# Binding the proline-rich face of a GAF domain with a three-helix minibinder

The site treated here is awkward because it is so mixed. Prolines and a few aromatic residues offer apolar patches, but they are broken up by serines, glycines, exposed backbone and charged side chains of both signs. A binder therefore has to cover the greasy spots, satisfy the polar backbone, and avoid placing a charge beside its like.

The target is a GAF domain-containing protein from Alphaproteobacteria. The verdicts and contacts below come from a model's predicted structures; none was measured at the bench.

Target sequence: MTDTLKPSTDFRSAIEATNDPAVAWAALQRLADVLFGVKLFTVSTVDMTAGLSRRLFTSDPASYPVSGTKPISKDAWYEQVVAGRQNFIKNTLAEISGHFPDYELIGSLGCGSVLNMPVVLGGEVVGTVNCLGAEHHFTPQRIAASEHLRLPALAAFLIFHNAGRG

Starting minibinder, 63 residues: SLEEFKAYAAERGITELPDLVDFAAQEMFIYSGPGGPLSTEEARRAFRRYRALYVELREEAAQ

Backbone model:
């Protein structure tokens, strides 16, 4: 069993020392990696008033750079993650290919599993934390461990909102 | 093609290589992940195209 006290305390110490969202996102990536392992880590906003999402942070800027916004479509993923506030988890590249047009790039990075975790603030989904690993990475134990990321993810989003950046 | 993409970008005032890289990255993002505006098949084809352009432009910028 992964000890959650020390990595969570390390995360808290990192965010107490900063007002910089980039430092907070990097701390969140480190926490996720210690808790359940991550090959590709990104953070996206969800702005339902504007109907737009944006990638704010990436652990692989060469393959998955940050960029501008894109429209949100109300597909099955949206209904589960944004409207339903439920994690989206797939453990094979075949399953991912039905939802992710970029599945070939995902596979080329050694990834074949995904966790999209919605972050809820004030009764609304404000973004997702996205963690990818090899095929079958998200075992029941790792899925359970990932729930320890949820409050830290909210804290990181609060730092981002406090900085006043979109 | 790369030439068609550069012409498309130029209509929008985007001519410098770093800005072309960013423009390709933006197009690549639009067609990545779930929740996009197109069917999965159409989005897959668009992603492949813009990914290829993005890689080519990045390689050019690194020279």
């Amino acid at each position: 069993m992964t000890d959650t006290l020390k990595p969570s305390t390390d995360f808290r110490s990192a965010i107490e020392a900063t007002n910089d969202p980039a430092v907070a996102w990097a701390a969140l990536q480190r926490l996720a990696d210690v808790l359940f392992g991550v090959k590709l880590f990104t953070v996206s906003t969800v702005d339902m008033t504007a109907g737009l999402s944006r990638r704010l942070f990436t652990s692989d800027p060469a393959s998955y750079p940050v960029s501008g916004t894109k429209p949100i479509s109300k597909d099955a993923w949206y209904e589960q993650v944004v409207a339903g506030r439920q994690n989206f988890i797939k453990n094979t590249l075949a399953e991912i290919s039905g939802h992710f047009p970029d599945y070939e790039l995902i596979g080329s990075l050694g990834c074949g599993s995904v966790l999209n975790m919605p972050v809820v603030l004030g009764g609304e989904v404000v973004g997702t934390v996205n963690c990818l690993g090899a095929e079958h990475h998200f075992t029941p134990q790792r899925i359970a461990a990932s729930e320890h990321l949820r409050l830290p993810a909210l804290a990181a989003f609060l730092i981002f909102h406090n900085a006043g950046r979109g | 093609s790369l030439e068609e993409f550069k012409a498309y970008a130029a209509e929008r005032g985007i001519t410098e290589l770093p800005d072309l890289v960013d423009f390709a990255a933006q197009e690549m993002f639009i067609y990545s992940g779930p929740g996009g505006p197109l069917s999965t098949e159409e989005a897959r084809r668009a992603f492949r195209r813009y990914r290829a352009l993005y890689v080519e432009l990045r390689e050019e910028a690194a020279q």

The starting design met the target with helix 2, helix 3 and the loop between them. In the model, the binder's F29 covered the target's R54, R55 and K70, its P34 sat on W77 and F100, and its R48 formed a salt bridge with E104. Each design below changed the running best, which at first was this starting design.

## 1. Y31R/R44N

Y31, late in the binder's helix 2, only grazed the target's P101. R44, in helix 3, hydrogen-bonded through its side chain to the backbone of S97 and packed on P101 and Y103. With both swaps, predicted affinity was about level, and the running best stayed as it was. R31 still only grazed P101. N44 gave up S97 and Y103 but stayed on P101, hydrogen-bonding to its backbone and to E104. One polar side chain probably stood in for another.

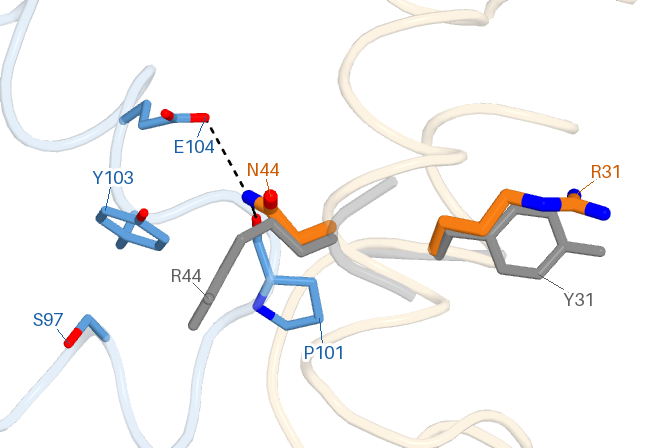
Close-up of Y31R/R44N with the target's S97, P101, Y103 and E104; old side chains are gray, new ones orange and target residues blue. In every panel, a dashed line is a polar contact in that particular model; the description keeps to bonds found in a majority of the models.

## 2. Q26G/M28E

Both positions are in the binder's helix 2. The Q26 side chain hydrogen-bonded to the backbone of the target's G68 and T69 and packed on G68, while M28 packed on P65. The modelled interaction became far weaker with this pair, so the running best was kept. The prediction gave no reliable placement for either new residue. Glycine has no side chain to offer, and glutamate put a charge where an apolar group had met a proline; either could have hurt.

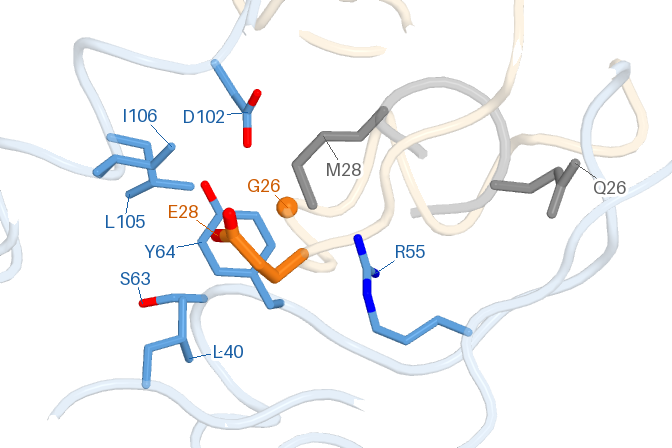
Close-up of Q26G/M28E, laid onto the earlier design's pose, with the target's L40, R55, S63, Y64, D102, L105 and I106.

## 3. F29Y/F47L

F29, in the binder's helix 2, packed on the target's R54, R55, G68, T69 and K70. F47, in helix 3, packed on D102 and L105. Predicted affinity fell steeply when both were changed, and the design was dropped. Y29 actually gained hydrogen bonds, to S53 and to the backbone of R54 and R55, and kept most of its packing. L47 held D102 but lost L105. The smaller, non-aromatic side chain at 47 may have cost more than the new hydroxyl returned, though the swaps were not separated.

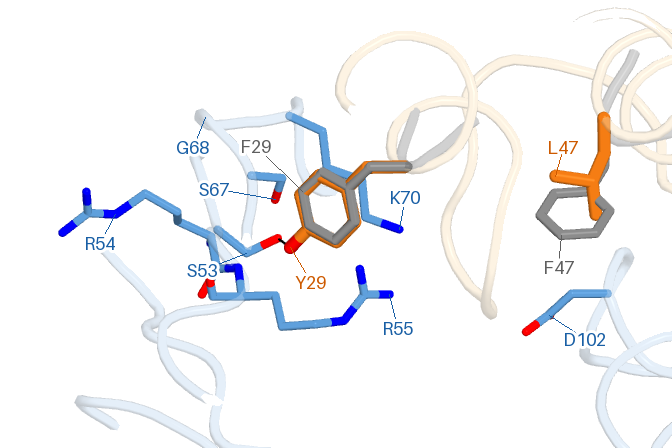
Close-up of F29Y/F47L with the target's S53, R54, R55, S67, G68, K70 and D102.

## 4. F29H/R51I

Here F29, with the same broad packing across the target's R54, R55, G68, T69 and K70, became histidine. R51, in the binder's helix 3, had packed on L105 and became isoleucine. The result was a much weaker modelled interaction, and the running best did not change. No dependable contacts could be read for H29 or I51. Histidine is more polar than phenylalanine and may cover this surface less well, but the share owed to R51I is unknown.

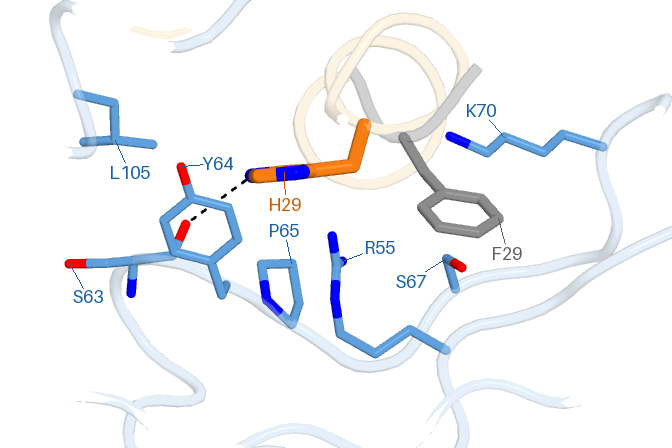
Close-up of F29H with the target's R55, S63, Y64, P65, S67, K70 and L105.

## 5. Y31T/S32K/R51M

Y31 grazed the target's P101. S32, in the binder's loop, hydrogen-bonded to K70 through its backbone and packed on D102, and R51 packed on L105. Changing all three made predicted affinity drop sharply, so the running best stood. The model did not settle on positions for the new side chains. One plausible problem is that K32 brought a positive charge close to the target's K70, but three swaps at once leave the cause open.

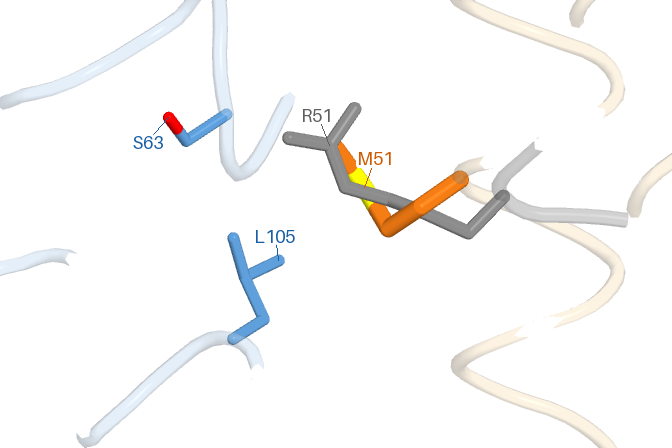
Close-up of R51M, laid onto the earlier design's pose, with the target's S63 and L105.

## 6. Y31W/S32Y

The same two neighbors were changed to large aromatics: Y31, which made only slight contact with the target's P101, and S32, whose backbone bonded to K70 while the residue packed on D102. The modelled interaction weakened greatly, and the design was not carried forward. W31 still made only slight contact. Y32 kept the K70 bond and D102 and added R55 and Y64, while the binder's F47 gained P101. These contacts do not explain the fall.

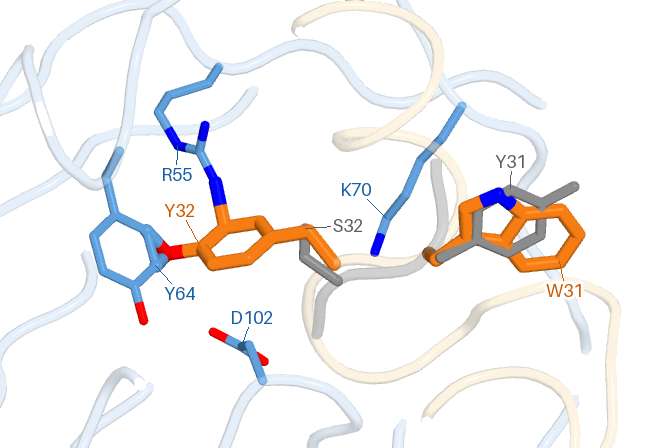
Close-up of Y31W/S32Y with the target's R55, Y64, K70 and D102.

## 7. A43S/R44E

Both residues lie on the binder's helix 3. A43 packed on the target's P101; R44 hydrogen-bonded to the backbone of S97 and packed on P101 and Y103. Predicted affinity fell a long way with the pair, leaving the running best in place. S43 now only skimmed P101. E44 kept its packing but lost the S97 bond, and elsewhere the binder's G35 lost its backbone bond with S73. Reversing the charge near the target's E104 is a likely contributor, though A43S was not tested apart from it here.

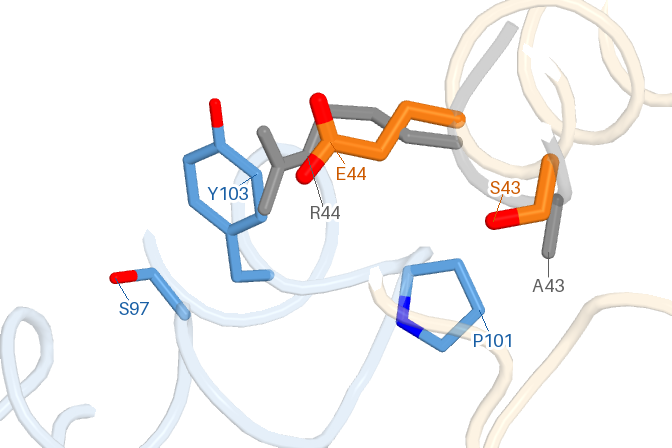
Close-up of A43S/R44E with the target's S97, P101 and Y103.

## 8. M28Q/F29L/F47L

Three apolar residues changed together. M28 packed on the target's P65, F29 on R54, R55, G68, T69 and K70, and F47 on D102 and L105. The outcome was a far weaker modelled interaction, and the running best remained. None of the three replacements had a trustworthy position. The set traded two aromatic rings for smaller leucines and one apolar side chain for a polar one, which probably thinned the packing.

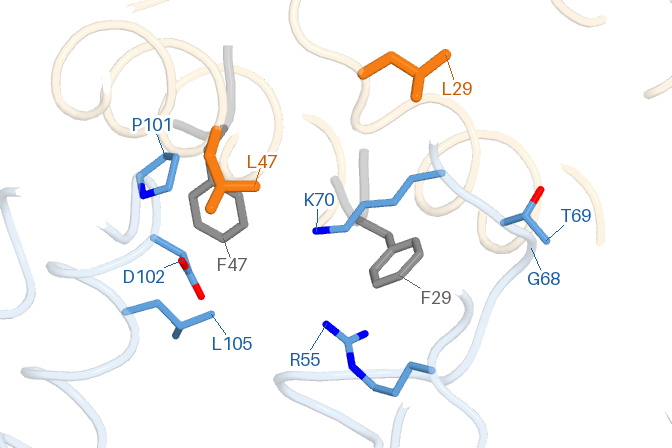
Close-up of F29L/F47L, laid onto the earlier design's pose, with the target's R55, G68, T69, K70, P101, D102 and L105.

## 9. A25H/P34W/T40Q

A25, in the binder's helix 2, packed on the target's P65. P34, in the loop, packed on W77 and F100. T40, in helix 3, lightly touched S97, G98 and P101. Together the swaps lowered predicted affinity severely, and the running best was retained. H25 stayed on P65, and Q40 gained H99, including a hydrogen bond to its backbone. W34 kept W77 and gained a backbone bond to K70 but lost F100, while the binder's M28 and Y54 both came off P65. The bulkier side chains may have disturbed their neighbors' packing.

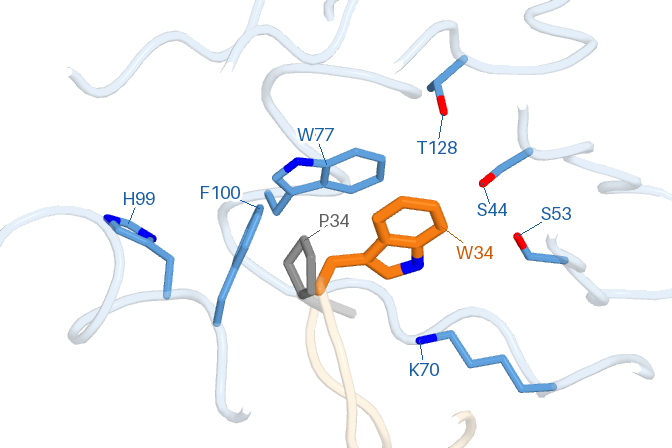
Close-up of P34W with the target's S44, S53, K70, W77, H99, F100 and T128.

## 10. R44L/Y54M

Both binder residues used side-chain hydrogen bonds: R44 to the backbone of the target's S97, and Y54, further along helix 3, to the backbone of A62. R44 also packed on P101 and Y103, and Y54 on P65. Predicted affinity collapsed with the double swap, so it was set aside. The model offered no firm placement for L44 or M54. Neither side chain can make an ordinary hydrogen bond of the kind it replaced, which likely left polar backbone unsatisfied.

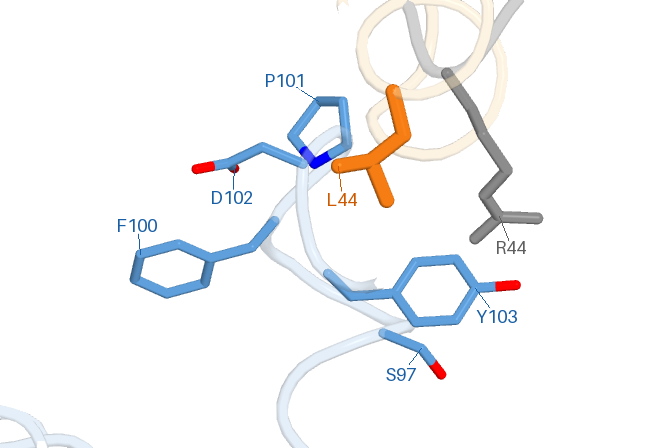
Close-up of R44L, laid onto the earlier design's pose, with the target's S97, F100, P101, D102 and Y103.

## 11. Y31L/R44L/F47M

Y31 brushed the target's P101, R44 bonded to the S97 backbone and packed on P101 and Y103, and F47 packed on D102 and L105. With all three replaced, the modelled interaction was far weaker, and the running best held. Again the new residues could not be placed with confidence. Losing arginine's charge and hydrogen bonding, together with the aromatic ring at 47, is a reasonable explanation, but the set does not divide the blame.

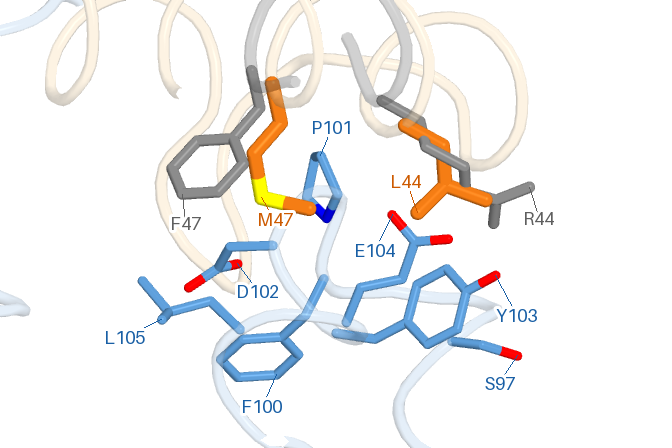
Close-up of R44L/F47M, laid onto the earlier design's pose, with the target's S97, F100, P101, D102, Y103, E104 and L105.

## 12. Q26E/T40L

Q26 hydrogen-bonded to the backbone of the target's G68 and T69 and packed on G68, while T40 only lightly touched S97, G98 and P101. This pair raised predicted affinity clearly and became the new running best. E26 kept G68 but lost the two hydrogen bonds. L40 packed on G98, H99 and P101. Elsewhere, the backbones of the binder's D22 and P34 gained bonds to S67 and K70. Leucine's larger apolar surface may have helped, although the two swaps were not tested apart.

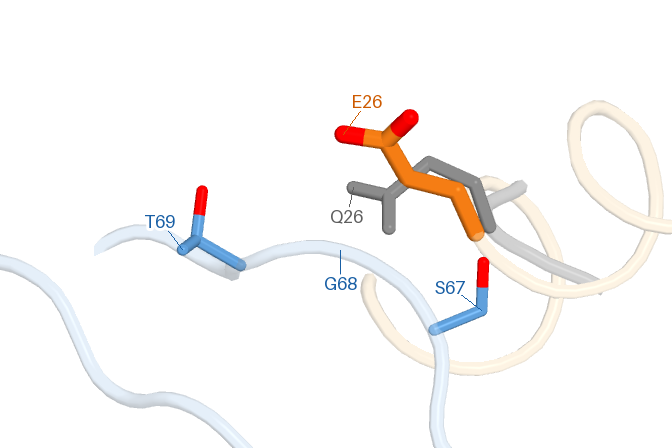
Close-up of Q26E with the target's S67, G68 and T69.

## 13. G35N/G36P

These neighbors sit in the binder's loop. In the running best, G35 used its backbone to bond with the target's S73 and D75, and G36 barely reached S73. Replacing both glycines strengthened the modelled interaction clearly, and the design became the running best. N35 packed on S73 and W77, its side chain bonded to the S73 backbone, and it also bonded to D75 and, through its backbone, to K70. P36 packed on P101 and made a backbone bond to S73. The likely gain is side-chain contact where glycine had none, perhaps with a stiffer loop.

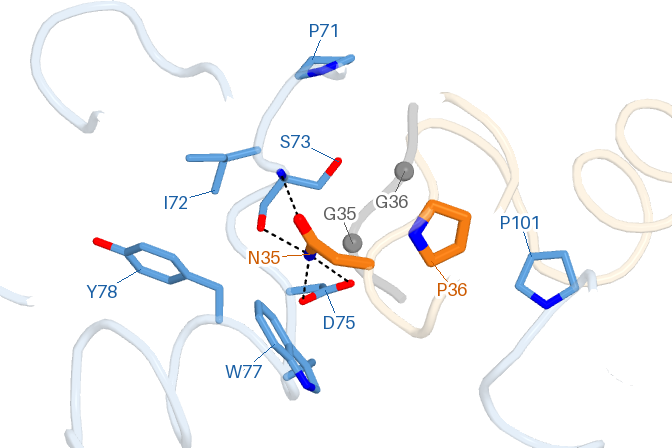
Close-up of G35N/G36P with the target's P71, I72, S73, D75, W77, Y78 and P101.

## 14. I30F/R44K/R48K

I30, in the binder's helix 2, packed on the target's K70. R44 bonded to the S97 backbone and packed on P101 and Y103, and R48 held a salt bridge with E104. Predicted affinity hardly moved, and the running best was unchanged. F30 added P71 to its packing, K44 reproduced R44's contacts, and K48 kept the salt bridge. Retaining the positive charge at 44 and 48 probably accounts for the even result.

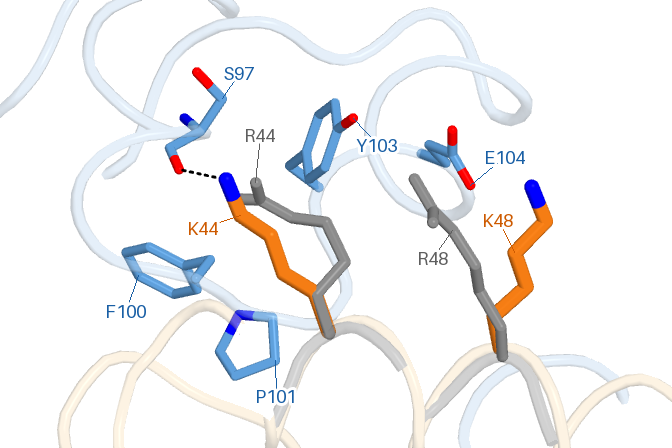
Close-up of R44K/R48K with the target's S97, F100, P101, Y103 and E104.

## 15. A25Y/P34Y

A25 now made only light contact with the target's P65 and S67, while P34 packed on W77 and F100. Tyrosine at both positions made predicted affinity plunge, so the running best was kept. Y25 bonded to R55 and packed on Y64 and P65, but Y34 lost steady contact and the whole binder shifted. The binder's E26 came off G68 and its M28 off P65. Added bulk may have forced the shift, though which tyrosine was responsible is unclear.

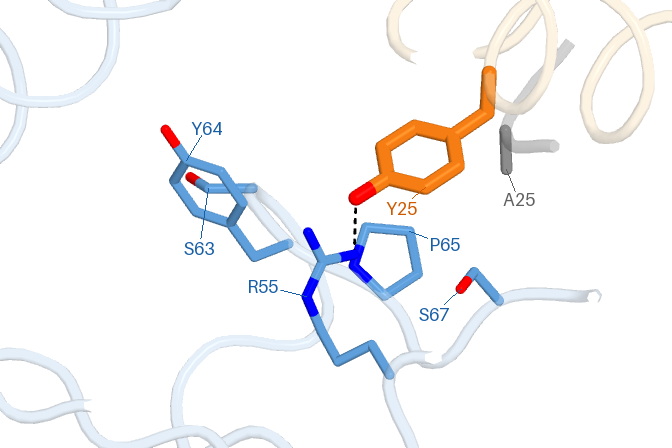
Close-up of A25Y with the target's R55, S63, Y64, P65 and S67.

## 16. E26D/R48I

E26 packed on the target's S67 and G68, and R48 formed the salt bridge with E104. After the two swaps the modelled interaction was essentially as strong as before, and the running best stayed. D26 lost its packing but hydrogen-bonded to the G68 backbone. I48 only grazed E104, so the salt bridge was gone. The new bond may have offset that loss; alternatively, the salt bridge may contribute little in this prediction.

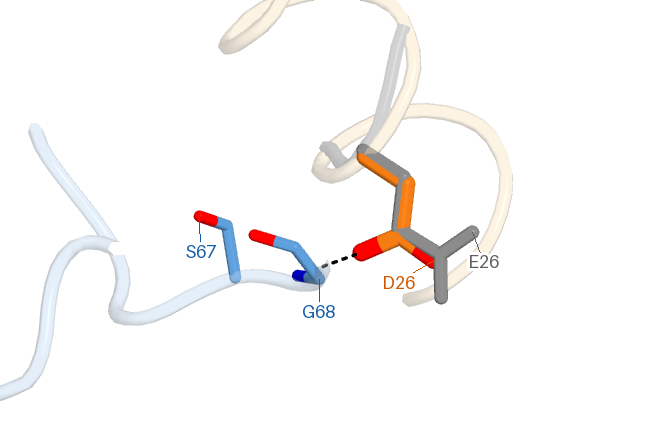
Close-up of E26D with the target's S67 and G68.

## 17. Y8W/E27Q/A43S

Y8, in the binder's helix 1, and E27, in helix 2, had no steady contact with the target. A43 packed on P101. The triple swap lifted predicted affinity clearly and became the running best. W8 and Q27 still made no steady contact, and S43 stayed on P101. The changes appeared elsewhere: the side chains of E26 and R44 gained hydrogen bonds to the backbone of T69 and F100, and I30's backbone bonded to K70. Any benefit was probably indirect, and its source cannot be assigned.

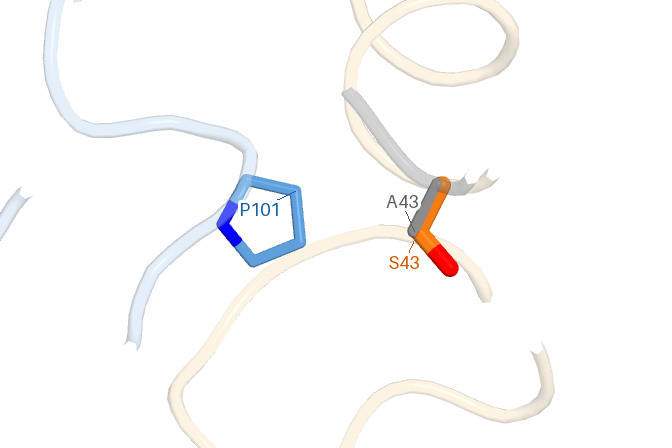
Close-up of A43S with the target's P101.

## 18. M28T/P34L

M28 lightly touched the target's S63 and P65, and P34 packed on W77 and F100. Predicted affinity fell plainly with both changed, and the running best stood. T28 had no steady contact. L34 left the two aromatics and packed on D75, a poor partner for an apolar side chain. The binder's D22, I30 and S32 also lost backbone bonds, to S67, K70 and K70. Losing the apolar contacts at 34 probably mattered, but M28T may have contributed.

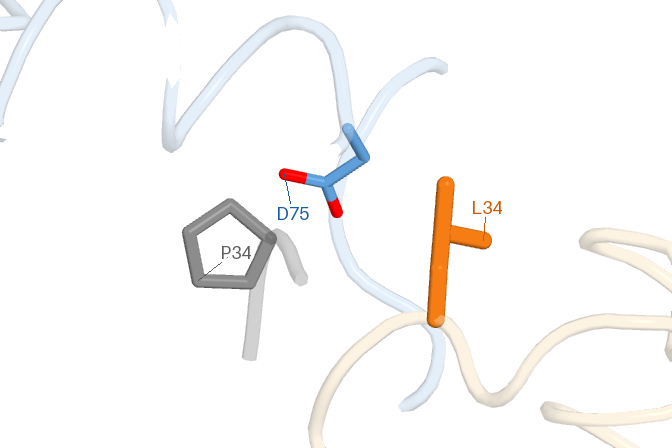
Close-up of P34L, with the old binder laid onto the new pose, and the target's D75.

## 19. E26Y/L40S

E26 packed on the target's G68 and bonded to the T69 backbone, while L40 packed on G98, H99, F100 and P101. The pair left a far weaker modelled interaction, and the running best was not replaced. Y26 kept both of E26's contacts and added S67. S40, by contrast, only brushed G98. The small, polar serine could not replace leucine's packing, which makes position 40 the likelier source of the loss, though not a proven one.

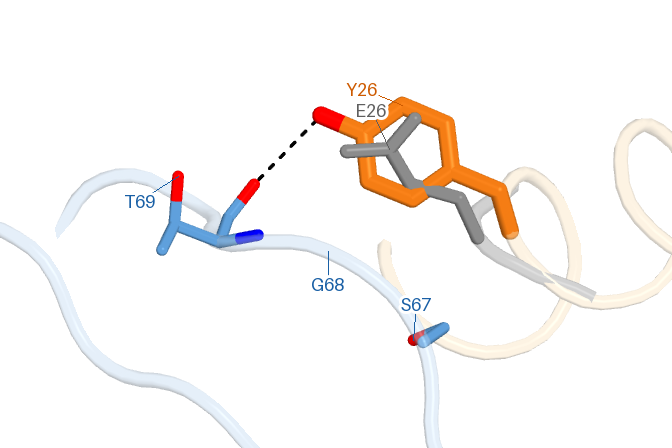
Close-up of E26Y with the target's S67, G68 and T69.

## The overall best

The strongest prediction belonged to the Y8W/E27Q/A43S design, which also carried Q26E/T40L and G35N/G36P. Its predicted affinity was far above that of the starting design.

Final sequence: SLEEFKAWAAERGITELPDLVDFAAEQMFIYSGPNPPLSLEESRRAFRRYRALYVELREEAAQ

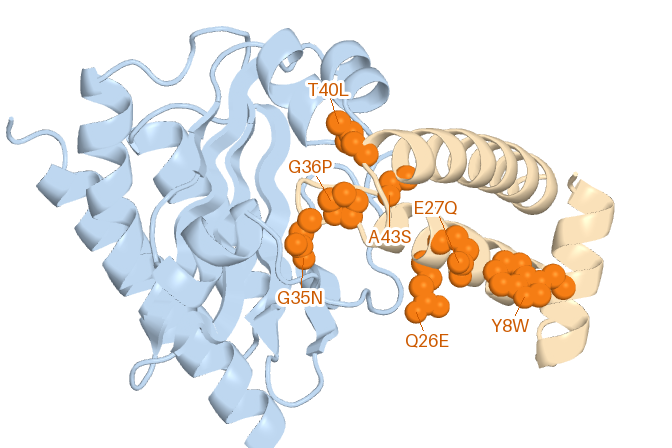
The whole final complex, with the target pale blue, the binder pale orange, and the side chains that differ from the start shown as orange spheres.

## What this target wants from a binder

The predictions favor a binder that fills the apolar patches with well-fitted side chains and meets the backbone between them with polar ones. At binder position 40, leucine suits the stretch from G98 to P101; glutamine and serine there appeared only in much weaker designs, each with other swaps. Phenylalanine is the favored choice at 29 and 47, since every replacement tried came in a losing set. Proline at 34 belongs against W77 and F100: tryptophan, tyrosine and leucine all accompanied losses.

In the loop, asparagine at 35 and proline at 36 are favored as a pair, reaching S73, D75 and P101. Serine at 32 is best left small, as lysine and tyrosine both came with large falls. Position 25 also seems to prefer a small residue beside P65, and methionine at 28 was never replaced without a loss.

Position 44 wants a side chain that can hydrogen-bond near S97 and P101. Arginine, lysine and asparagine all served, whereas glutamate and leucine came with steep falls. A positive residue at 48 can pair with E104, but isoleucine held level alongside E26D, so that salt bridge may not be essential. At 26, glutamate or aspartate can work next to G68.

What to avoid is extra bulk around P65, polar replacements for the packing residues, and negative charge at 44. Most swaps were tried in company, so these are leanings rather than rules, and more contacts did not always mean a stronger prediction.